Target, 50S ribosomal protein L25 from Lentisphaerota bacterium: MSKEIMVNTRTETGKGAMGRARKNGQVPAVLYGKGTENVMLYASVGELDSAKFRAGDEAVLVLNGEKIAVRVMDVQVNYMKSQIMHLDFCRA

Starting binder, a nanobody: QVQLQESGGGLVQPGGSLRLSCAASGTIVSRVLMGWYRQAPGKERELVASISRSGFTNYAESVEGRFTISRDNVKNTLYLQMNSLKPEDTAMYYCRDYFSQSWGQGTQVTVSS

Predicted structure:
């Protein structure tokens, strides 16, 4: 069964805003469109640490109560801090 | 600070080709989600194509098969190869860095006989 994670849309951008979000337990992410706009998101650090996503994994995003089947396209990690910095998803 | 400079626009006949360039500084095009958008008179700015850090591309349906997004990591430049141009492709084309939400000034593409 694909892992489900809760996500929320984001409008804040830049290193400062993303740094503050990570300190609050939120990791920036993006859901790529397929012919449509890319959706900018936050995901919970706790859920991501539990899920242990790698590129190629299948997952389900829960956004505003809707479930979206996705594939993990990229996971950016700061290895010095052992922190997930960003995730990229595409629609399955 | 991120700076994006588009170039390569111009007047071209239907069926023609152009290659747009977006020279970047303050960001590394191969390390962030980058995109091309366009805005025709009286319309909202719309996504044309984007390319992720890992090379995944997202094309608007109206340009898929005709346009190709790419990048040159040595020159730190984003490209849009536009083939089989149609009058409806006439617009101001903008480069975007999704990380900083920076936009360039745009380059005009006009497809007309």

The site spans the target's strands around V30, M40 and M73 to Q76, its loop from Y32 to N38, and the stretch from T13 to M18. Numbering is sequential along each chain, with no antibody scheme. All structures and binding changes here come from computation, not from laboratory measurement. Each step makes replacements in the baseline, the best binder so far.

Q: What do R to L at position 53 and R to V at position 96 do to predicted affinity?

A: They lower it sharply, leaving no reliable pose. In CDR2, R53 forms a salt bridge with target D74 and a hydrogen bond to Q76, neither possible for leucine. R96 in CDR3 only grazes the target, so position 53 is the likelier cause.

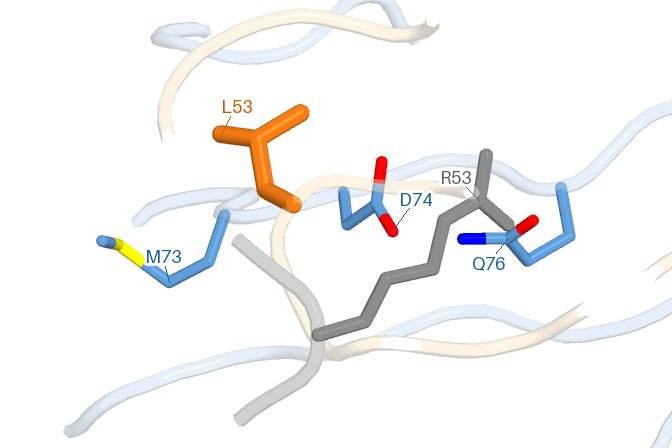
R to L at position 53 near target D74 and Q76, with the old side chain gray, the new one orange and target residues blue. Here and below, any dashes link polar atoms that lie close in one sampled model; only those that persist from model to model count as bonds in the text.

Q: Is a variant with F to Y at position 56 and S to T at position 100 expected to keep, gain or lose binding?

A: It is likely to gain, and becomes the baseline. In CDR2, the new ring still rests on target Y32 but trades M73 for C90. T100 in CDR3 brushes target G14 as well as T13, while framework L47 leaves target E37. Neither replacement can be credited alone.

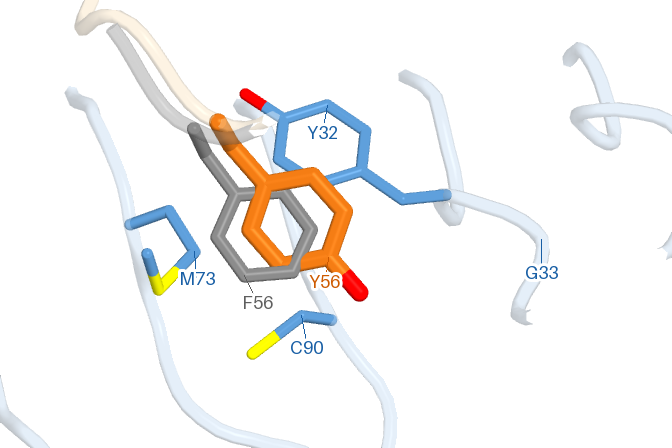
F to Y at position 56, with target Y32, M73 and C90.

Q: Tighter or looser predicted binding after F to L at position 99?

A: Tighter, and L99 is carried forward. This CDR3 residue keeps target M18, gives up K15 and gains a backbone hydrogen bond to R10. Its backbone bond with target G14 passes to T100, while the binder's Y98 and G26 gain backbone bonds to target R10 and K15, respectively. The smaller side chain may let the loop settle better.

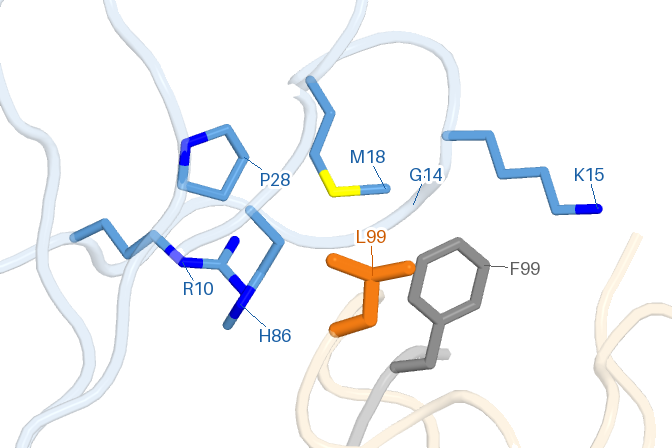
F to L at position 99, with target R10, G14, K15 and M18.

Q: What does S to K at position 54 do to modelled affinity?

A: It raises it, and K54 joins the baseline. Serine hardly reaches target Y32, whereas lysine lies against target D74 and forms a salt bridge. A second positive CDR2 residue appears to suit this acidic spot.

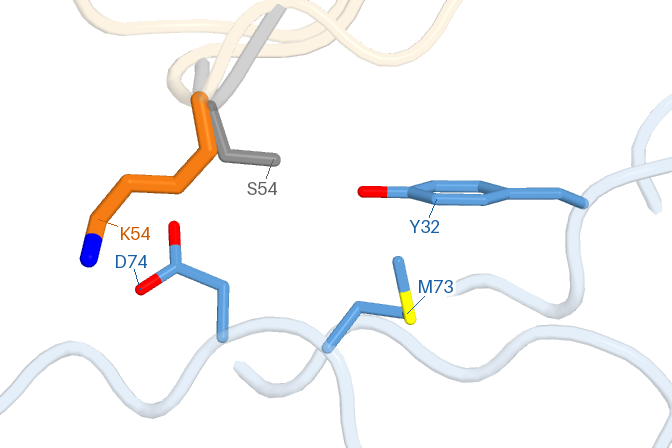
S to K at position 54, with target Y32 and D74.

Q: Should we expect L to V at position 33 to keep, gain or lose binding?

A: Expect a heavy loss, with no dependable pose. L33 in CDR1 sits against target V30 and N38, and the shorter valine may be unable to fill that space.

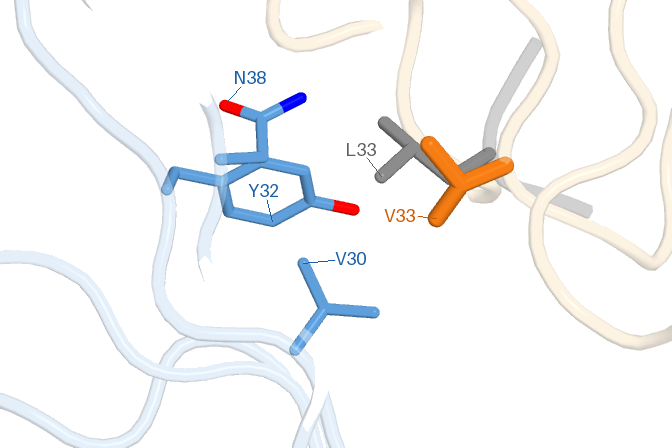
L to V at position 33, with target V30 and N38.

Q: Is binding predicted to be tighter or looser after L to P at position 33?

A: Much looser, and the placement is again uncertain. Proline lacks leucine's reach toward target V30 and N38, and may also distort the backbone.

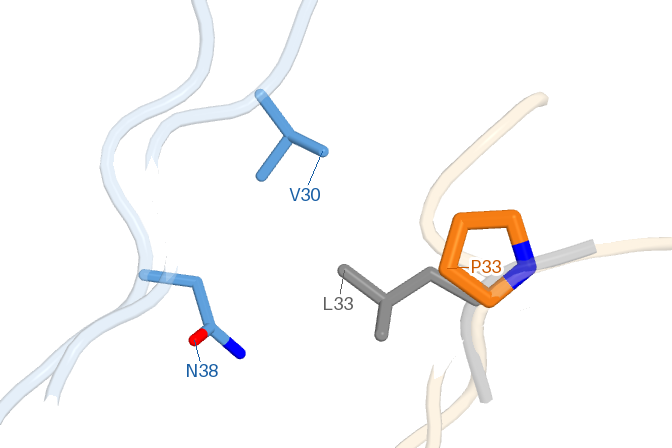
L to P at position 33, laid onto the earlier design's pose beside target V30 and N38.

Q: What do R to L at position 31 and S to N at position 50 do to computed affinity?

A: They lower it greatly, and no convincing pose emerges. R31 in CDR1 merely skims target Q76, while S50 in CDR2 hydrogen-bonds to target N38. Asparagine may be too large there, though the two effects cannot be separated.

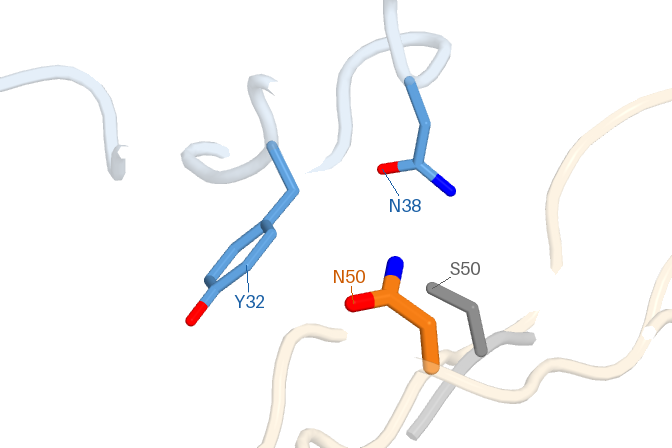
S to N at position 50, with target Y32 and N38.

Q: Is S to L at position 50 expected to keep, gain or lose binding?

A: It is likely to lose a great deal, with no trustworthy pose. Leucine adds bulk and cannot replace serine's hydrogen bond to target N38. Both variants at this position suggest a need for something small and polar.

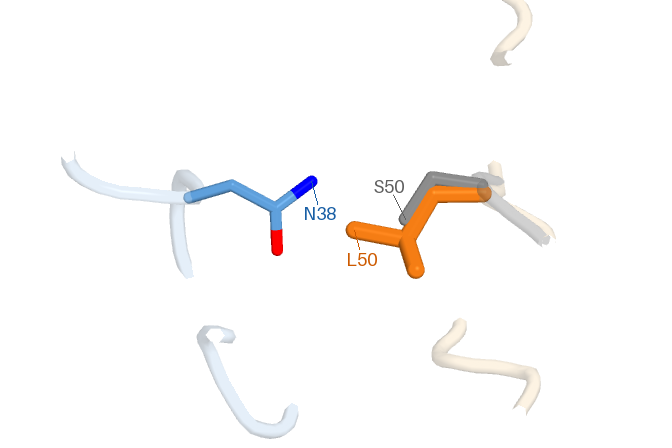
S to L at position 50, laid onto the earlier design's pose beside target N38.

Q: Tighter or looser, in the prediction, after S to N at position 52?

A: Far looser. This CDR2 residue stays against target Y32 but moves its hydrogen bond from Y32 to D88, and the binder's L33 now touches Y32 too. The extra size may matter, but these contacts do not explain so large a drop.

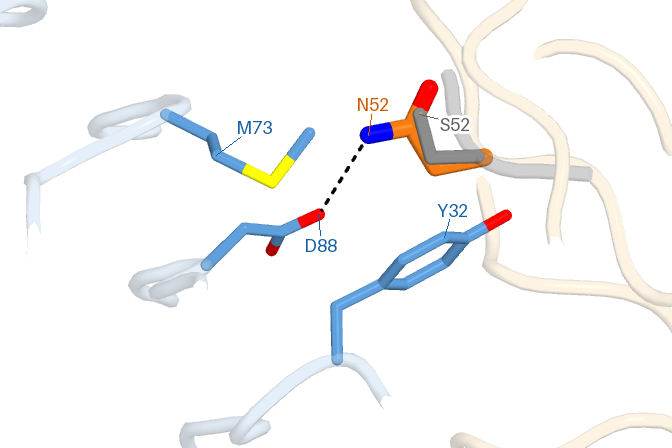
S to N at position 52, with target Y32 and D88.

Q: What do R to I at position 96 and Q to G at position 101 do to predicted affinity?

A: Nothing meaningful, and the baseline stays. In CDR3, position 96 loses a faint contact with target E37, and position 101 loosens against T13. The binder's L33 and Y56 gain contacts, while S52 and N58 each lose a hydrogen bond and L99 leaves target M18. Neither original side chain seems essential.

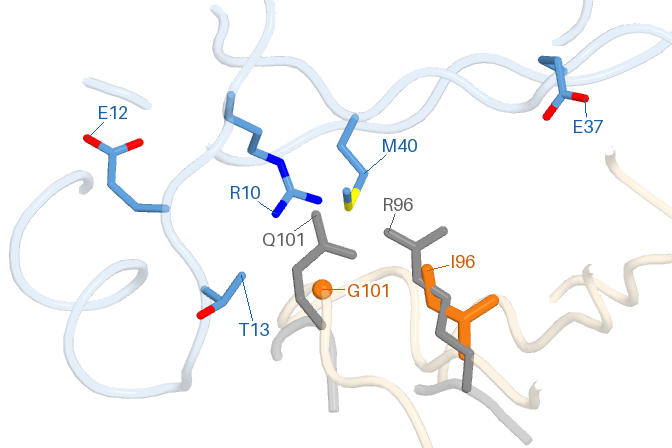
R to I at position 96 and Q to G at position 101, with target T13, E37 and M40.

Q: Is R to H at position 53 expected to keep, gain or lose binding?

A: A large loss is likely. The salt bridge with target D74 becomes a hydrogen bond, and the Q76 contact goes. The binder's L33 also leaves target V30, and Y98 and L99 lose their bonds to target R10. Histidine, short and mostly neutral, seems a poor anchor.

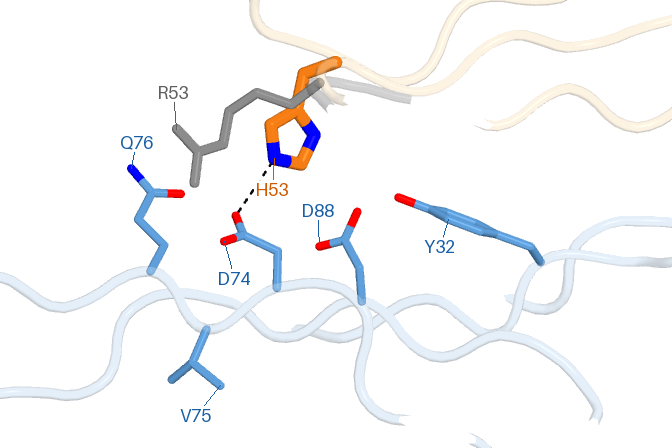
R to H at position 53, with target D74 and Q76.

Q: Tighter or looser modelled binding after L to P at position 33 and L to A at position 99?

A: Much looser, with no reliable pose. Alanine probably cannot cover target M18 as leucine does, but P33 alone already causes such a drop, so we learn little about position 99.

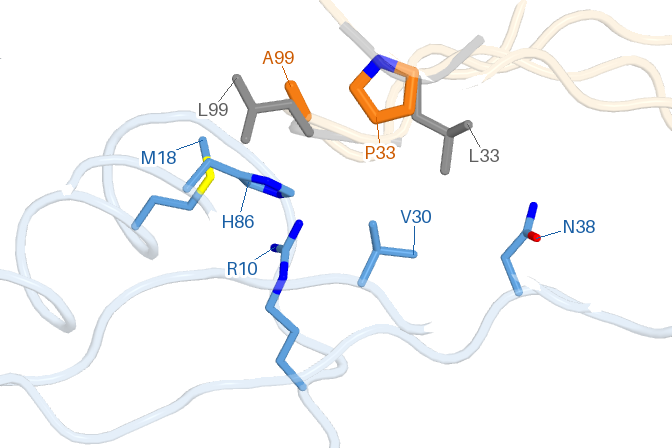
L to P at position 33 and L to A at position 99, laid onto the earlier design's pose beside target M18, V30 and N38.

Q: What does Q to R at position 101 do to computed affinity?

A: It lowers it steeply. Glutamine lies against target T13, while arginine also reaches R10, T11 and M40 and hydrogen-bonds to the R10 backbone. More contact is not always better, perhaps here because of crowding or the positive charge near target R10.

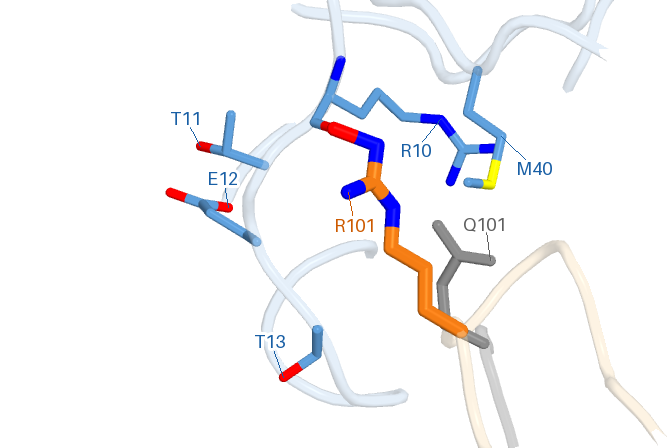
Q to R at position 101, with target R10, T11, T13 and M40.

Q: Should we expect K to H at position 54 to keep, gain or lose binding?

A: Expect it to lose badly. Histidine gives up the salt bridge with target D74 and only brushes M73, while framework L47 leaves target E37. As at position 53, a long, positive side chain appears to fit best.

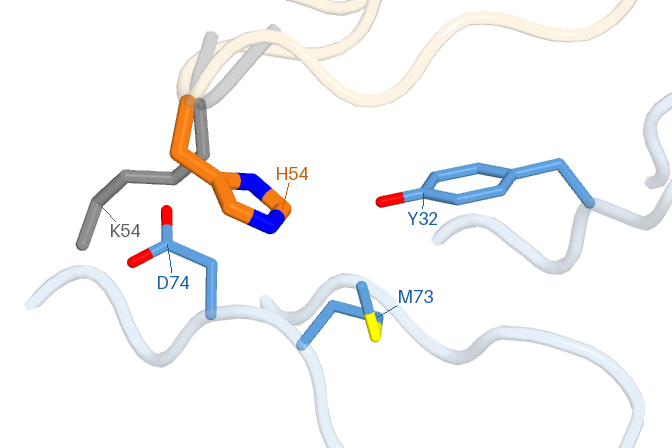
K to H at position 54, with target M73 and D74.

Q: Is binding predicted to be tighter or looser after L to V at position 33 and S to Y at position 52?

A: Far looser, with no dependable pose. Tyrosine may crowd target Y32 where serine bonds to it, but V33 alone is enough to account for the result.

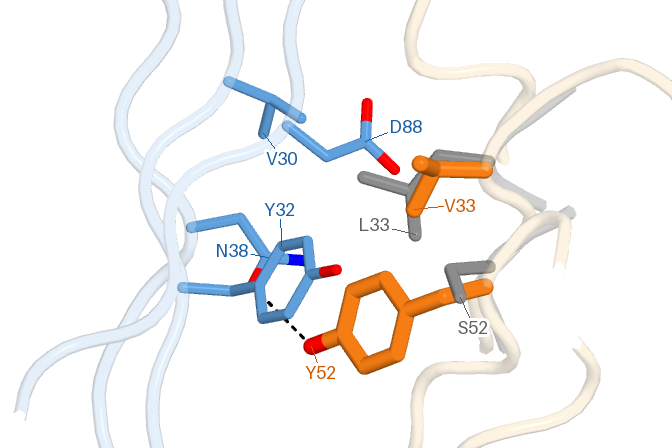
L to V at position 33 and S to Y at position 52, with target V30, Y32 and N38.

Q: What does Y to F at position 98 do to modelled affinity?

A: It lowers it drastically, leaving the placement uncertain. Y98 in CDR3 lies against target N38 and M40 and hydrogen-bonds to N38. Phenylalanine lacks only the hydroxyl, which suggests that this bond matters greatly.

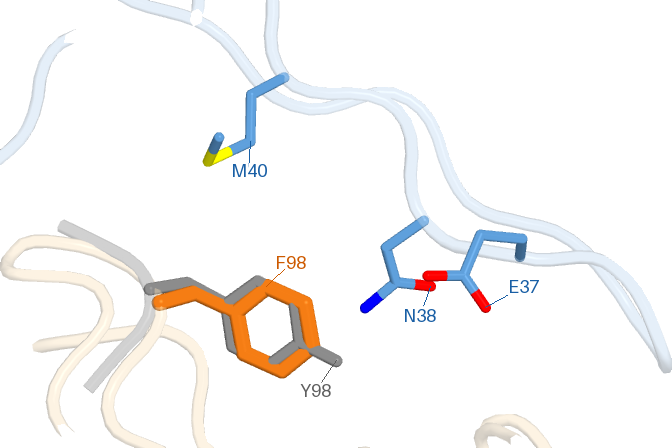
Y to F at position 98, with target N38 and M40.

Q: Is L to V at position 99 expected to keep, gain or lose binding?

A: It is likely to lose, though less dramatically. The backbone bond to target R10 and the contact with M18 both remain, so the contacts offer no explanation. Leucine's size may simply fit better than either valine's or phenylalanine's.

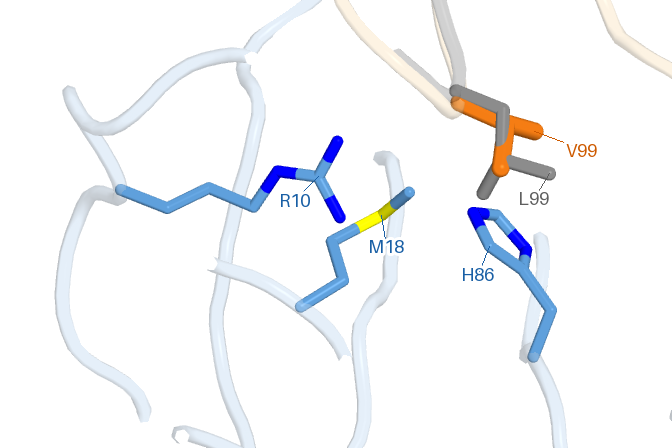
L to V at position 99, with target R10 and M18.

Q: Tighter or looser predicted binding after Y to H at position 56 and N to H at position 58?

A: Much looser, and no convincing pose emerges. Y56 rests on target Y32 and M73, while N58 in CDR2 hydrogen-bonds to target N38 and the backbone of G33, G35 and T36. Histidine probably cannot reproduce that network, but either replacement could be responsible.

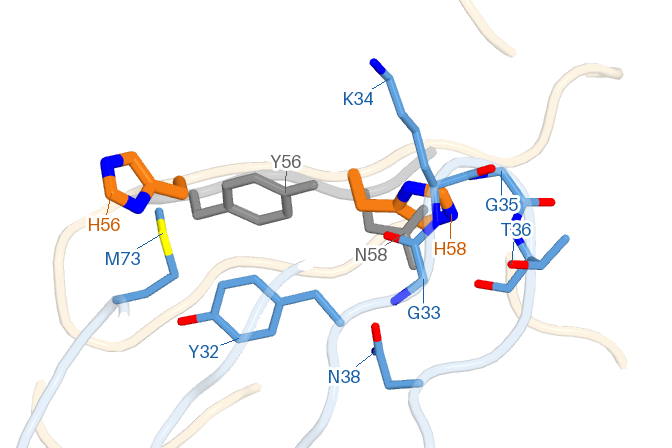
Y to H at position 56 and N to H at position 58, laid onto the earlier design's pose beside target Y32 to T36, N38 and M73.

Q: What do Y to H at position 56 and Q to L at position 101 do to predicted affinity?

A: They lower it sharply. H56 keeps target M73 but loses Y32, and the binder's S52 and N58 lose bonds to target Y32 and G33, respectively. L101 spreads over target R10, T11, T13 and M40, much as arginine does. Both replacements may contribute.

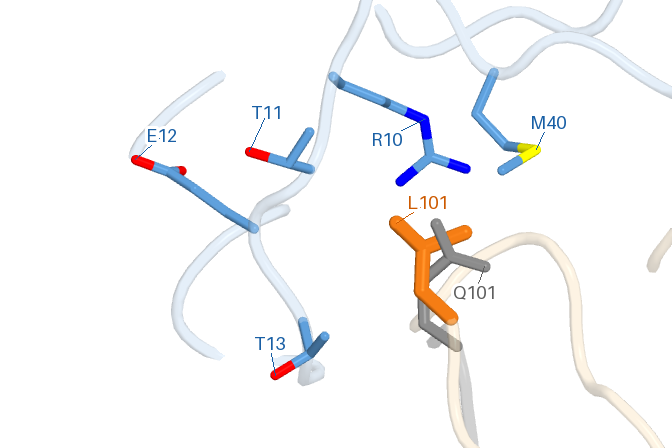
Q to L at position 101, with target R10, T11, T13 and M40.

The best design carries F to Y at position 56, S to T at position 100, F to L at position 99 and S to K at position 54. It is predicted to bind far better than the start, with moderate confidence in the modelled interface.

Final binder: QVQLQESGGGLVQPGGSLRLSCAASGTIVSRVLMGWYRQAPGKERELVASISRKGYTNYAESVEGRFTISRDNVKNTLYLQMNSLKPEDTAMYYCRDYLTQSWGQGTQVTVSS

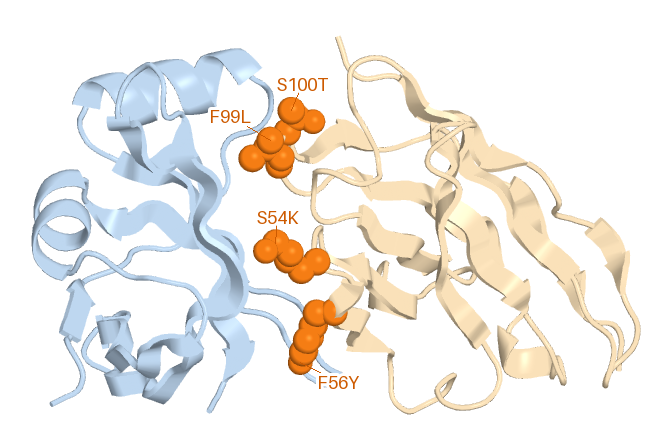
The final complex, with the target pale blue, the binder pale orange and side chains that differ from the start as orange spheres.

Against this target, the predictions favor long, positive side chains at binder positions 53 and 54, facing target D74. Around target N38, they favor leucine at binder position 33, a small hydroxyl at 50 and tyrosine at 98. Serine at 52 and a large aromatic at 56 suit target Y32, and leucine at 99 suits target M18. The binder's N58 appears worth keeping for its bonds to the target loop, though it is never changed alone.

The predictions disfavor histidine at binder positions 53 and 54, smaller residues at 33, larger ones at 50 and 52, and removing the hydroxyl at 98. They also disfavor arginine at 101, despite its extra contacts.